The target is a transglycosylase SLT domain-containing protein.

Target sequence: MPLARLLCLNWCRLAAALLLVASSVAAHAASGDCFEQAGTYQGVNPTVLRAIVWFESKGDAGAIHRNADGSVDIGQAQINSIHFGTLARYGVPRHALTDACVNVFVAAWLLKQKMVRHGNTWRAIGAYHSETPAHRDAYARSIQRVLMSWGELRADR

Starting minibinder: MTKEEIIEIIKSSEFAEFADEEFLSFVLKSYEAYLASGSSSISPEEFLKYLLAIFRQNKKEKKK

Predicted structure:
């Protein structure tokens, strides 16, 4: 093959890779900025917030789940109805929880409360789901598995 | 909503005394993140209101 054709082909591959990386980074930063902003404001790990959202709903902002005890979980982080009265008093109505970005900001705020109570530990992450030790610890392991599947956590941590 | 409108809302709110350049920049970045999320379930004005409501609770906690 002529040298000019080979160099052009490699340049096109490099340009395409740079475009994909730039487009992915820009799209990720734009679409993922709510996780970064919410995590940064509350001092919680944005990647953990992403793992919670993936585990809870796979990012479905419209997700609504009714639990056996009659409570309801809303949005991509599945905010439980036990919080609705408190959030409403603060000025965050239930319908706001179907907004992808508001939901993540609320989730970060709730996780921060657990970190204050339990320290910055896996116990706090499990406590996002349940304060019952068995359910708490099982949830933490589930989030660990998500993070390990993303290469964001080593298995012996 | 324009950047200037958002800044004016913050400066006329209970956040006025804490509205330094860093806080204003943070709110503006969070607003841009909301727009980029493609959400249409709430208005931009509602988003700002709910965002500041959440931030207000963090301020309350610091007063302890």

All structures and binding changes described here are computer predictions, and none comes from a laboratory measurement.

The first step makes the binder edits Y34→L, A36→H and R56→Y. Y34, in helix 2, packs against the target's D99 and C101, while A36 and R56 only graze target residues S31 and Y90, respectively. The variant ranks far lower. L34 makes only glancing contact, H36 adds little and Y56 has no steady partner. Leucine may be too short to replace the aromatic ring, though the other edits could share the cost.

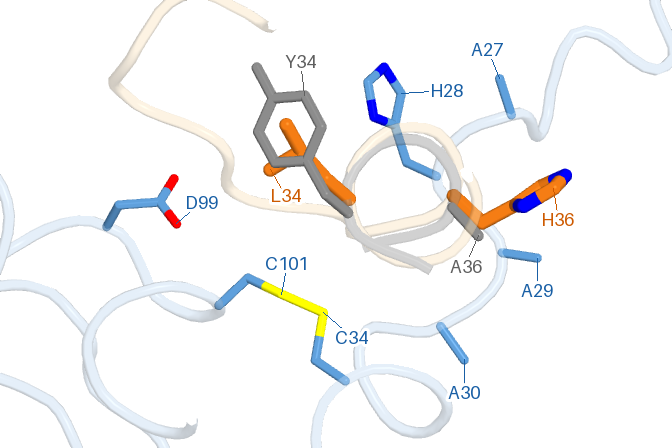
Y34→L and A36→H near target residues A30, C34, D99 and C101, with the old binder overlaid on the new pose, old side chains in gray, new ones in orange and target residues in blue. Each close-up shows one of several predicted models, with close polar atoms joined by dashes; only those that persist from model to model count as bonds in the text.

The starting binder remains the working design and receives A33→V, S41→L and I54→D. A33 rests on the target's D33 and C34, and S41 brushes its T98 and D99. I54, in helix 3, sits among the target's V92, F105, V106 and W109. Predicted binding is much weaker, and no reliable complex emerges. Aspartate is the likeliest cause, since burying a charge among nonpolar side chains strips away its water without compensation.

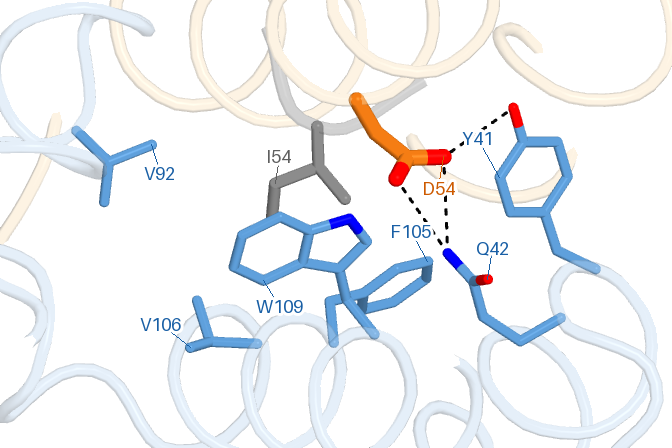
I54→D with the target's V92, F105, V106 and W109.

Next come S30→R and L51→F. The binder's S30 packs against and hydrogen-bonds to target Q37, and its L51 lies on target F105. This pair ranks far lower, with the binder's placement uncertain. Both replacements are larger than the originals, so either could crowd a close-fitting surface.

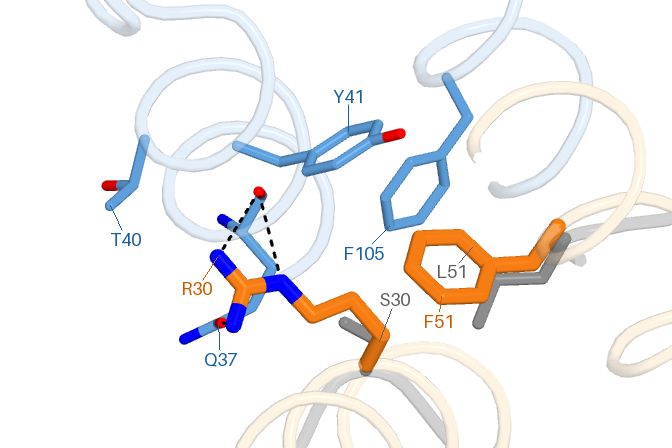
S30→R and L51→F beside the target's Q37, T40, Y41 and F105.

S30→R is then paired with A33→N, changing the small helix 2 residues that face the target's Q37, D33 and C34. The variant is predicted to bind much more weakly, and again has no dependable pose. The shared arginine suggests limited room at binder position 30, but it has not been tested alone.

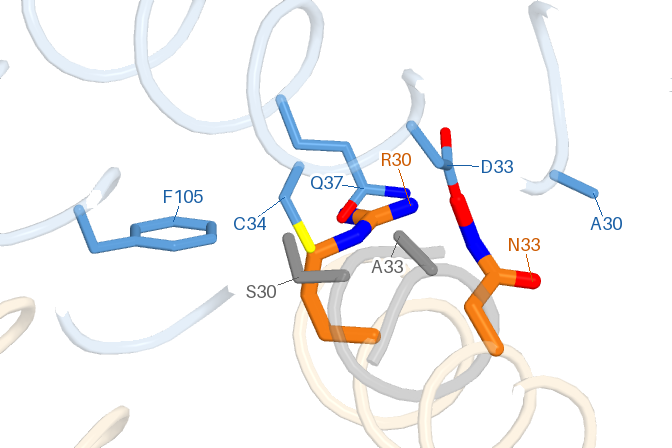
A33→N and S30→R near the target's D33, C34, Q37 and F105.

The following step edits helix 3 with F47→V, Q57→V and E61→G. F47 covers the target's C101 and V102, Q57 leans on its Y90, and E61 hydrogen-bonds to its Q113. The ranking falls sharply. V57 touches target Y90 and W109, but V47 and G61 make no lasting contact, and binder I54 loses target W109. Valine probably cannot span the gap that phenylalanine fills, and glycine may also loosen the helix.

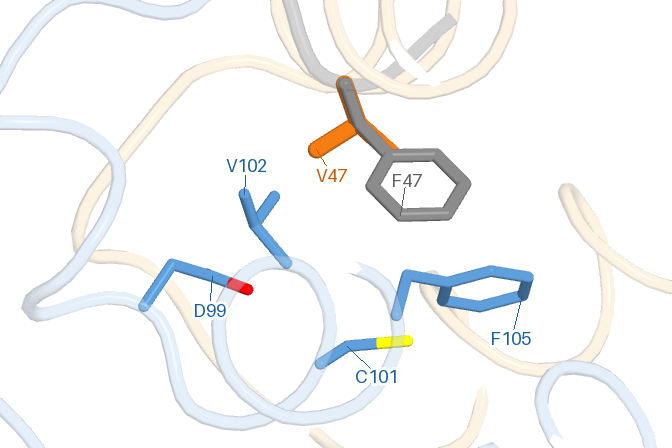
F47→V with the target's D99, C101, V102 and F105.

A33→L, S41→K and I42→V follow. A33 sits against the target's D33 and C34, while in the binder's loop S41 skims target T98 and D99, and I42 packs on D99. Predicted binding is weaker. Each new side chain finds partners on the target: L33 meets D33 and Q37, K41 meets T98 and D99, and V42 meets A96 and D99. However, binder Y50 loses its hydrogen bond to target H95 and its packing on V102. New contacts at the edge may come at the expense of seating elsewhere.

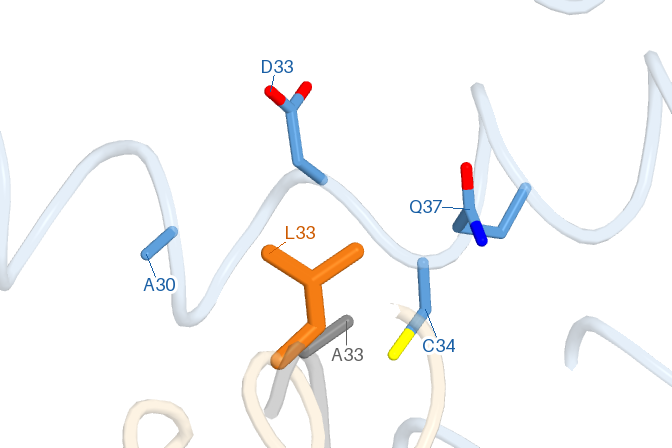
A33→L beside the target's A30, D33, C34 and Q37.

Y50→R and F55→Y alter aromatic residues of helix 3. Y50 lies across the target's P93, A96 and V102 and hydrogen-bonds to its H95, while F55 packs on target Y41 and F105. The variant ranks far lower and cannot be placed with confidence. Tyrosine preserves the ring at position 55, so suspicion falls more on R50, which puts a flexible, charged chain over a largely nonpolar patch.

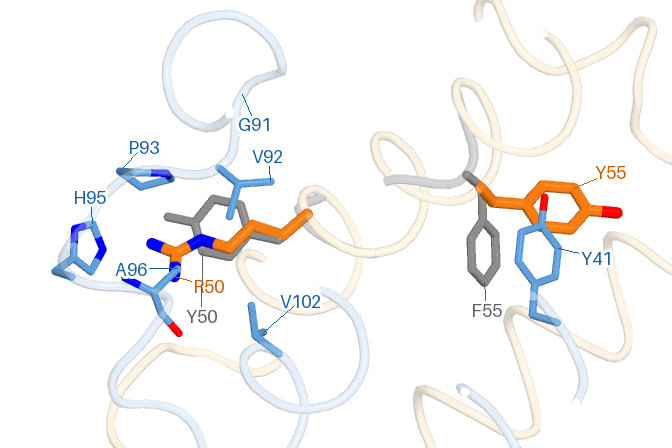
Y50→R and F55→Y overlaid on the earlier design's pose, with the target's Y41, P93, H95, A96 and V102.

Another step combines S37→K with I54→E. The binder's S37 only brushes target C34 and C101, whereas I54 occupies the target's hydrophobic patch around F105 and W109. Predicted binding is far weaker, with no trustworthy pose. Glutamate is longer than aspartate but carries the same charge, which strengthens the inference that this patch rejects an acidic group.

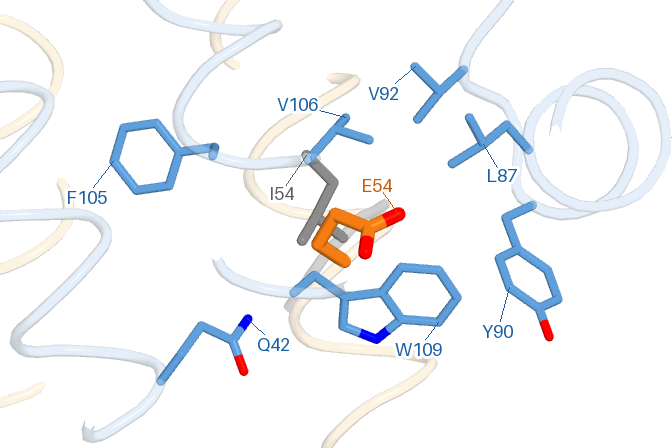
I54→E overlaid on the earlier design's pose, with the target's V92, F105, V106 and W109.

The next edits are S37→P, I42→R and E61→I. S37 lies at the fringe of target C34 and C101, I42 packs on target D99, and E61 bonds to target Q113. This combination ranks much lower. P37 just grazes target A29, R42 and I61 have no steady partners, and binder S39 loses its hydrogen bond to target D99. Arginine forms no salt bridge with that aspartate, and proline may distort the end of helix 2 and displace the following loop.

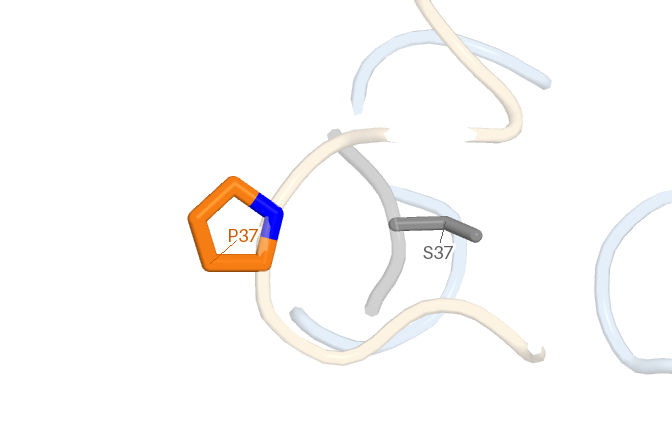
S37→P with the old binder overlaid on the new pose and no target residue close enough to be drawn.

Binder position 54 changes again in I54→F, joined by R56→Q and E61→A. I54 contacts the target's V92, F105, V106 and W109, R56 skims its Y90, and E61 bonds to its Q113. The ranking is essentially unchanged, and the edits are not kept. F54 retains target V92 and W109 but trades F105 and V106 for Y90, adding a backbone-to-backbone hydrogen bond there. Q56 and A61 make no steady contact. The patch seems to accept different hydrophobic shapes, and the bond to Q113 looks dispensable in this combination.

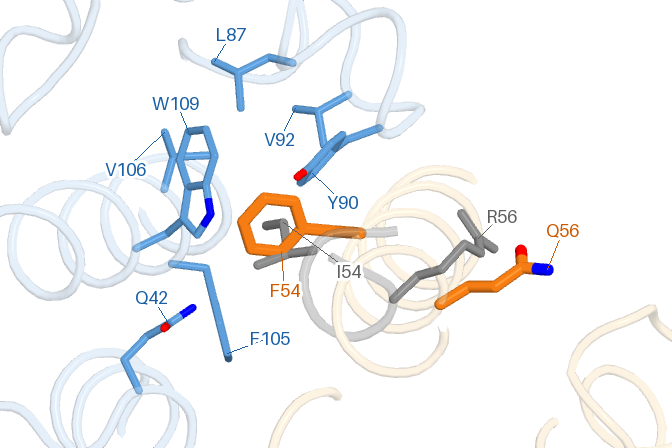
I54→F and R56→Q with the target's Y90, V92, F105, V106 and W109.

A33→R, F47→L and L51→P are tried together. On the target, A33 touches D33 and C34, F47 touches C101 and V102, and L51 touches F105. The variant is predicted to bind far more weakly, and its position is unresolved. Proline lacks the backbone NH that a helix needs, so it may disrupt helix 3. A bulky residue at 33 and the loss of the ring at 47 could also contribute.

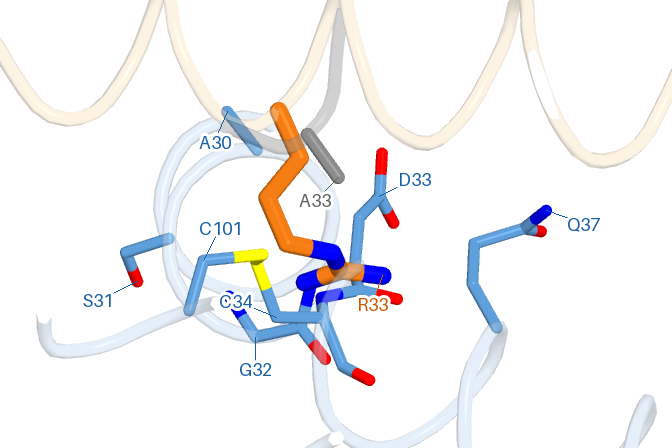
A33→R overlaid on the earlier design's pose, near the target's D33, C34, Q37 and C101.

Toward the end of helix 3, the next step makes N58→T and K62→R. N58 packs on the target's Y41 and hydrogen-bonds to its Q42, while K62 has no steady partner. Predicted binding is stronger, and this variant becomes the working design. T58 keeps those interactions and also packs against Q42. Binder F55 gains a backbone hydrogen bond to target Y41, and binder E61 gains a hydrogen bond to target W109. Threonine's hydroxyl and methyl plausibly suit a site needing both bonding and packing. R62 shows no steady contact here, although the edits are not tested separately.

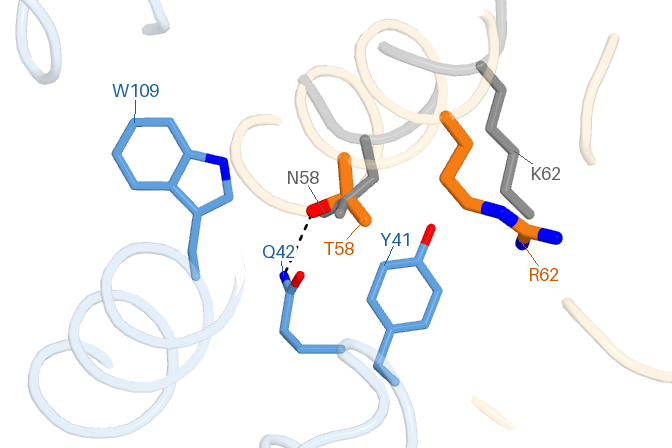
N58→T and K62→R with the target's Y41, Q42 and W109.

Onto this design go F26→N, Y34→W and F55→Y. F26 packs on the target's Q37, T40 and Y41, with a backbone hydrogen bond to Q37. Y34 lies on target D99 and C101, and F55 on target Y41 and F105. The variant ranks higher, and all three edits join the working design. W34 hydrogen-bonds to D99 while still covering C101, Y55 preserves the phenylalanine's contacts, and N26 touches only Y41. The binder's S30 shifts from target Q37 to F105, its F47 moves from target C101 to F105, and its R56 bonds to the backbone of target Y90.

Tryptophan offers a broad ring and a hydrogen-bond donor, which may suit the D99 and C101 site, but the gain belongs to the edits as a group. Since F55→Y is accepted here, Y50→R looks more responsible for the earlier pair's low rank.

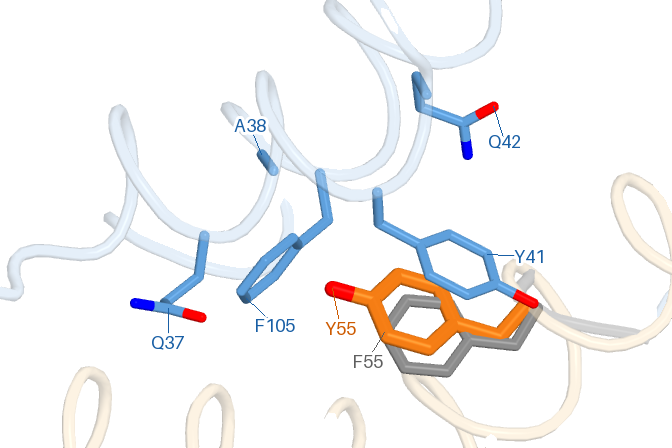
F55→Y with the target's Q37, A38, Y41, Q42 and F105.

The new working design receives L51→V, Q57→P and K59→R. L51 rests on target F105, Q57 rests on target Y90, and K59 grazes target Y41. It is predicted to bind more weakly with these edits. V51 still reaches F105, but P57 and R59 lack steady contacts. The binder also loses the packing of A53 on target G91 and of Y55 on target F105, along with the bond from R56 to target Y90. Losses spread along helix 3 suggest distortion by the proline.

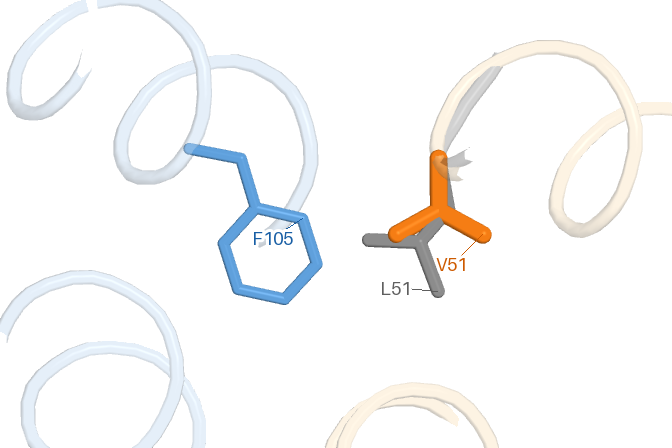
L51→V beside the target's F105.

Q57→P is next paired with L35→K, changing the binder residue that leans on target Y90 and one with no steady target contact. The variant ranks lower. Neither new residue engages the target. Binder A53 slides from target G91 to Y90, and the hydrogen bonds from binder Y50 to target H95 and from binder R56 to target Y90 disappear. A similar disturbance with L51 intact points to proline, though K35 could affect the binder's own fold.

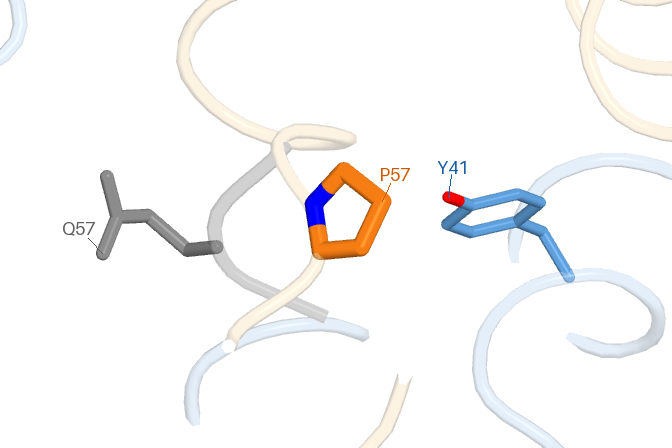
Q57→P with the old binder overlaid on the new pose and the target's Y41 drawn.

K59→R and K63→E change the binder's tail end, where K59 only skims target Y41 and K63 has no lasting contact. Predicted binding stays about the same, and the working design is retained. R59 skims Y41 just as lysine does, and E63 finds no partner. These positions are probably too peripheral to matter much, even with a charge reversed.

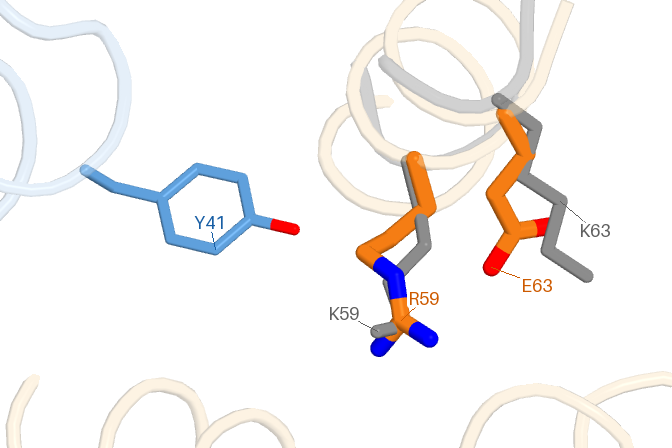
K59→R and K63→E near the target's Y41.

L51→V and Q57→P return without K59→R, replacing the binder residues on target F105 and Y90. Predicted binding is again weaker. V51 keeps F105, P57 loses Y90, and binder A53, Y55 and R56 give up the same contacts as in the three-edit version. K59→R is therefore not needed for the decline. Binder Y55 leaves target F105 in both variants containing V51, so the shorter side chain may add to the proline's effect.

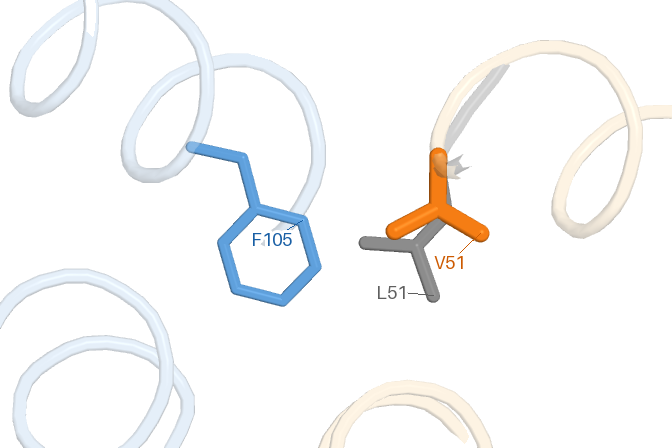
L51→V next to the target's F105.

S30→H and E61→I then replace the binder's serine against target F105 and its glutamate bonded to target Q113. The variant ranks lower. H30 spreads over the target's Q37, A38 and F105, while I61 makes no steady contact. Binder I54 loses target V106, A53 loses target G91, and R56 loses its bond to target Y90. As suspected for arginine, a larger residue at 30 may wedge the binder out of position, though I61 may also play a part.

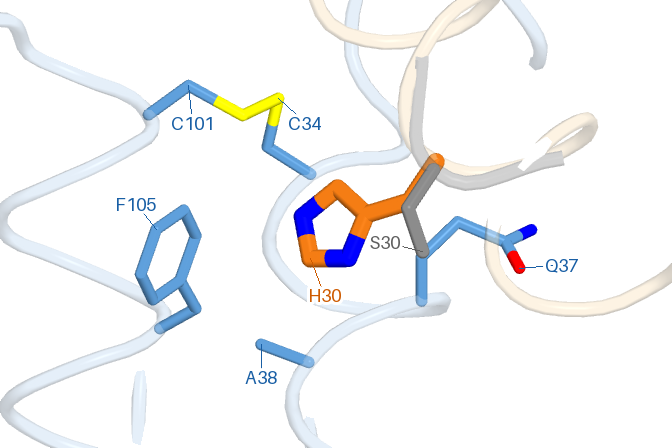
S30→H with the target's C34, Q37, A38, C101 and F105.

The best design overall carries N58→T, K62→R, F26→N, Y34→W and F55→Y. It ranks far higher than the starting binder, and its interface is predicted with confidence.

Final minibinder: MTKEEIIEIIKSSEFAEFADEEFLSNVLKSYEAWLASGSSSISPEEFLKYLLAIYRQTKKERKK

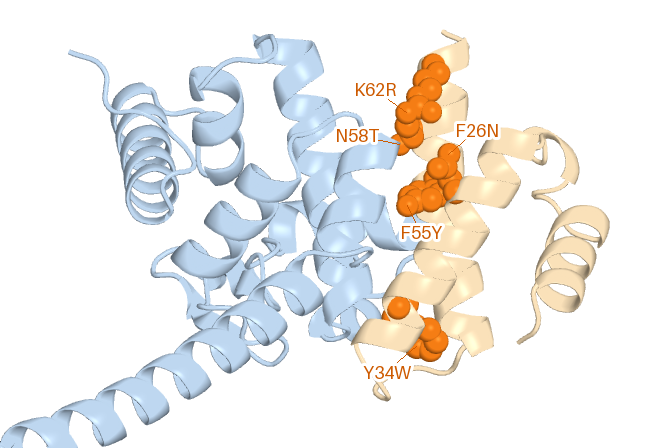
The whole final complex, with the target in pale blue, the binder in pale orange and the side chains that differ from the start as orange spheres.

The predictions favor an unbroken helix 3 laid across the target's V92, V102, F105, V106 and W109. On the binder, that means phenylalanine at 47, leucine at 51, a hydrophobic residue such as isoleucine or phenylalanine at 54, and an aromatic ring at 55. Tyrosine at 50 both covers the nonpolar surface and hydrogen-bonds to target H95.

Around this core, they favor side chains that combine packing with hydrogen bonding: tryptophan at 34 for target C101 and D99, and threonine at 58 for target Y41 and Q42. In the final model, the binder's loop serines 39 and 41 also bond to target D99, and its R56 and R62 bond to the backbone of target Y90 and Y41, respectively. Binder positions 30 and 33 appear to need small residues, while 59 and 63 seem tolerant.

The predictions disfavor charge at binder positions 50 and 54, bulk at 30 and 33, smaller nonaromatic residues at 34 and 47, and proline at 37, 51 or 57. Because every edit is tested alongside others, these preferences are inferences, firmest where different combinations point the same way.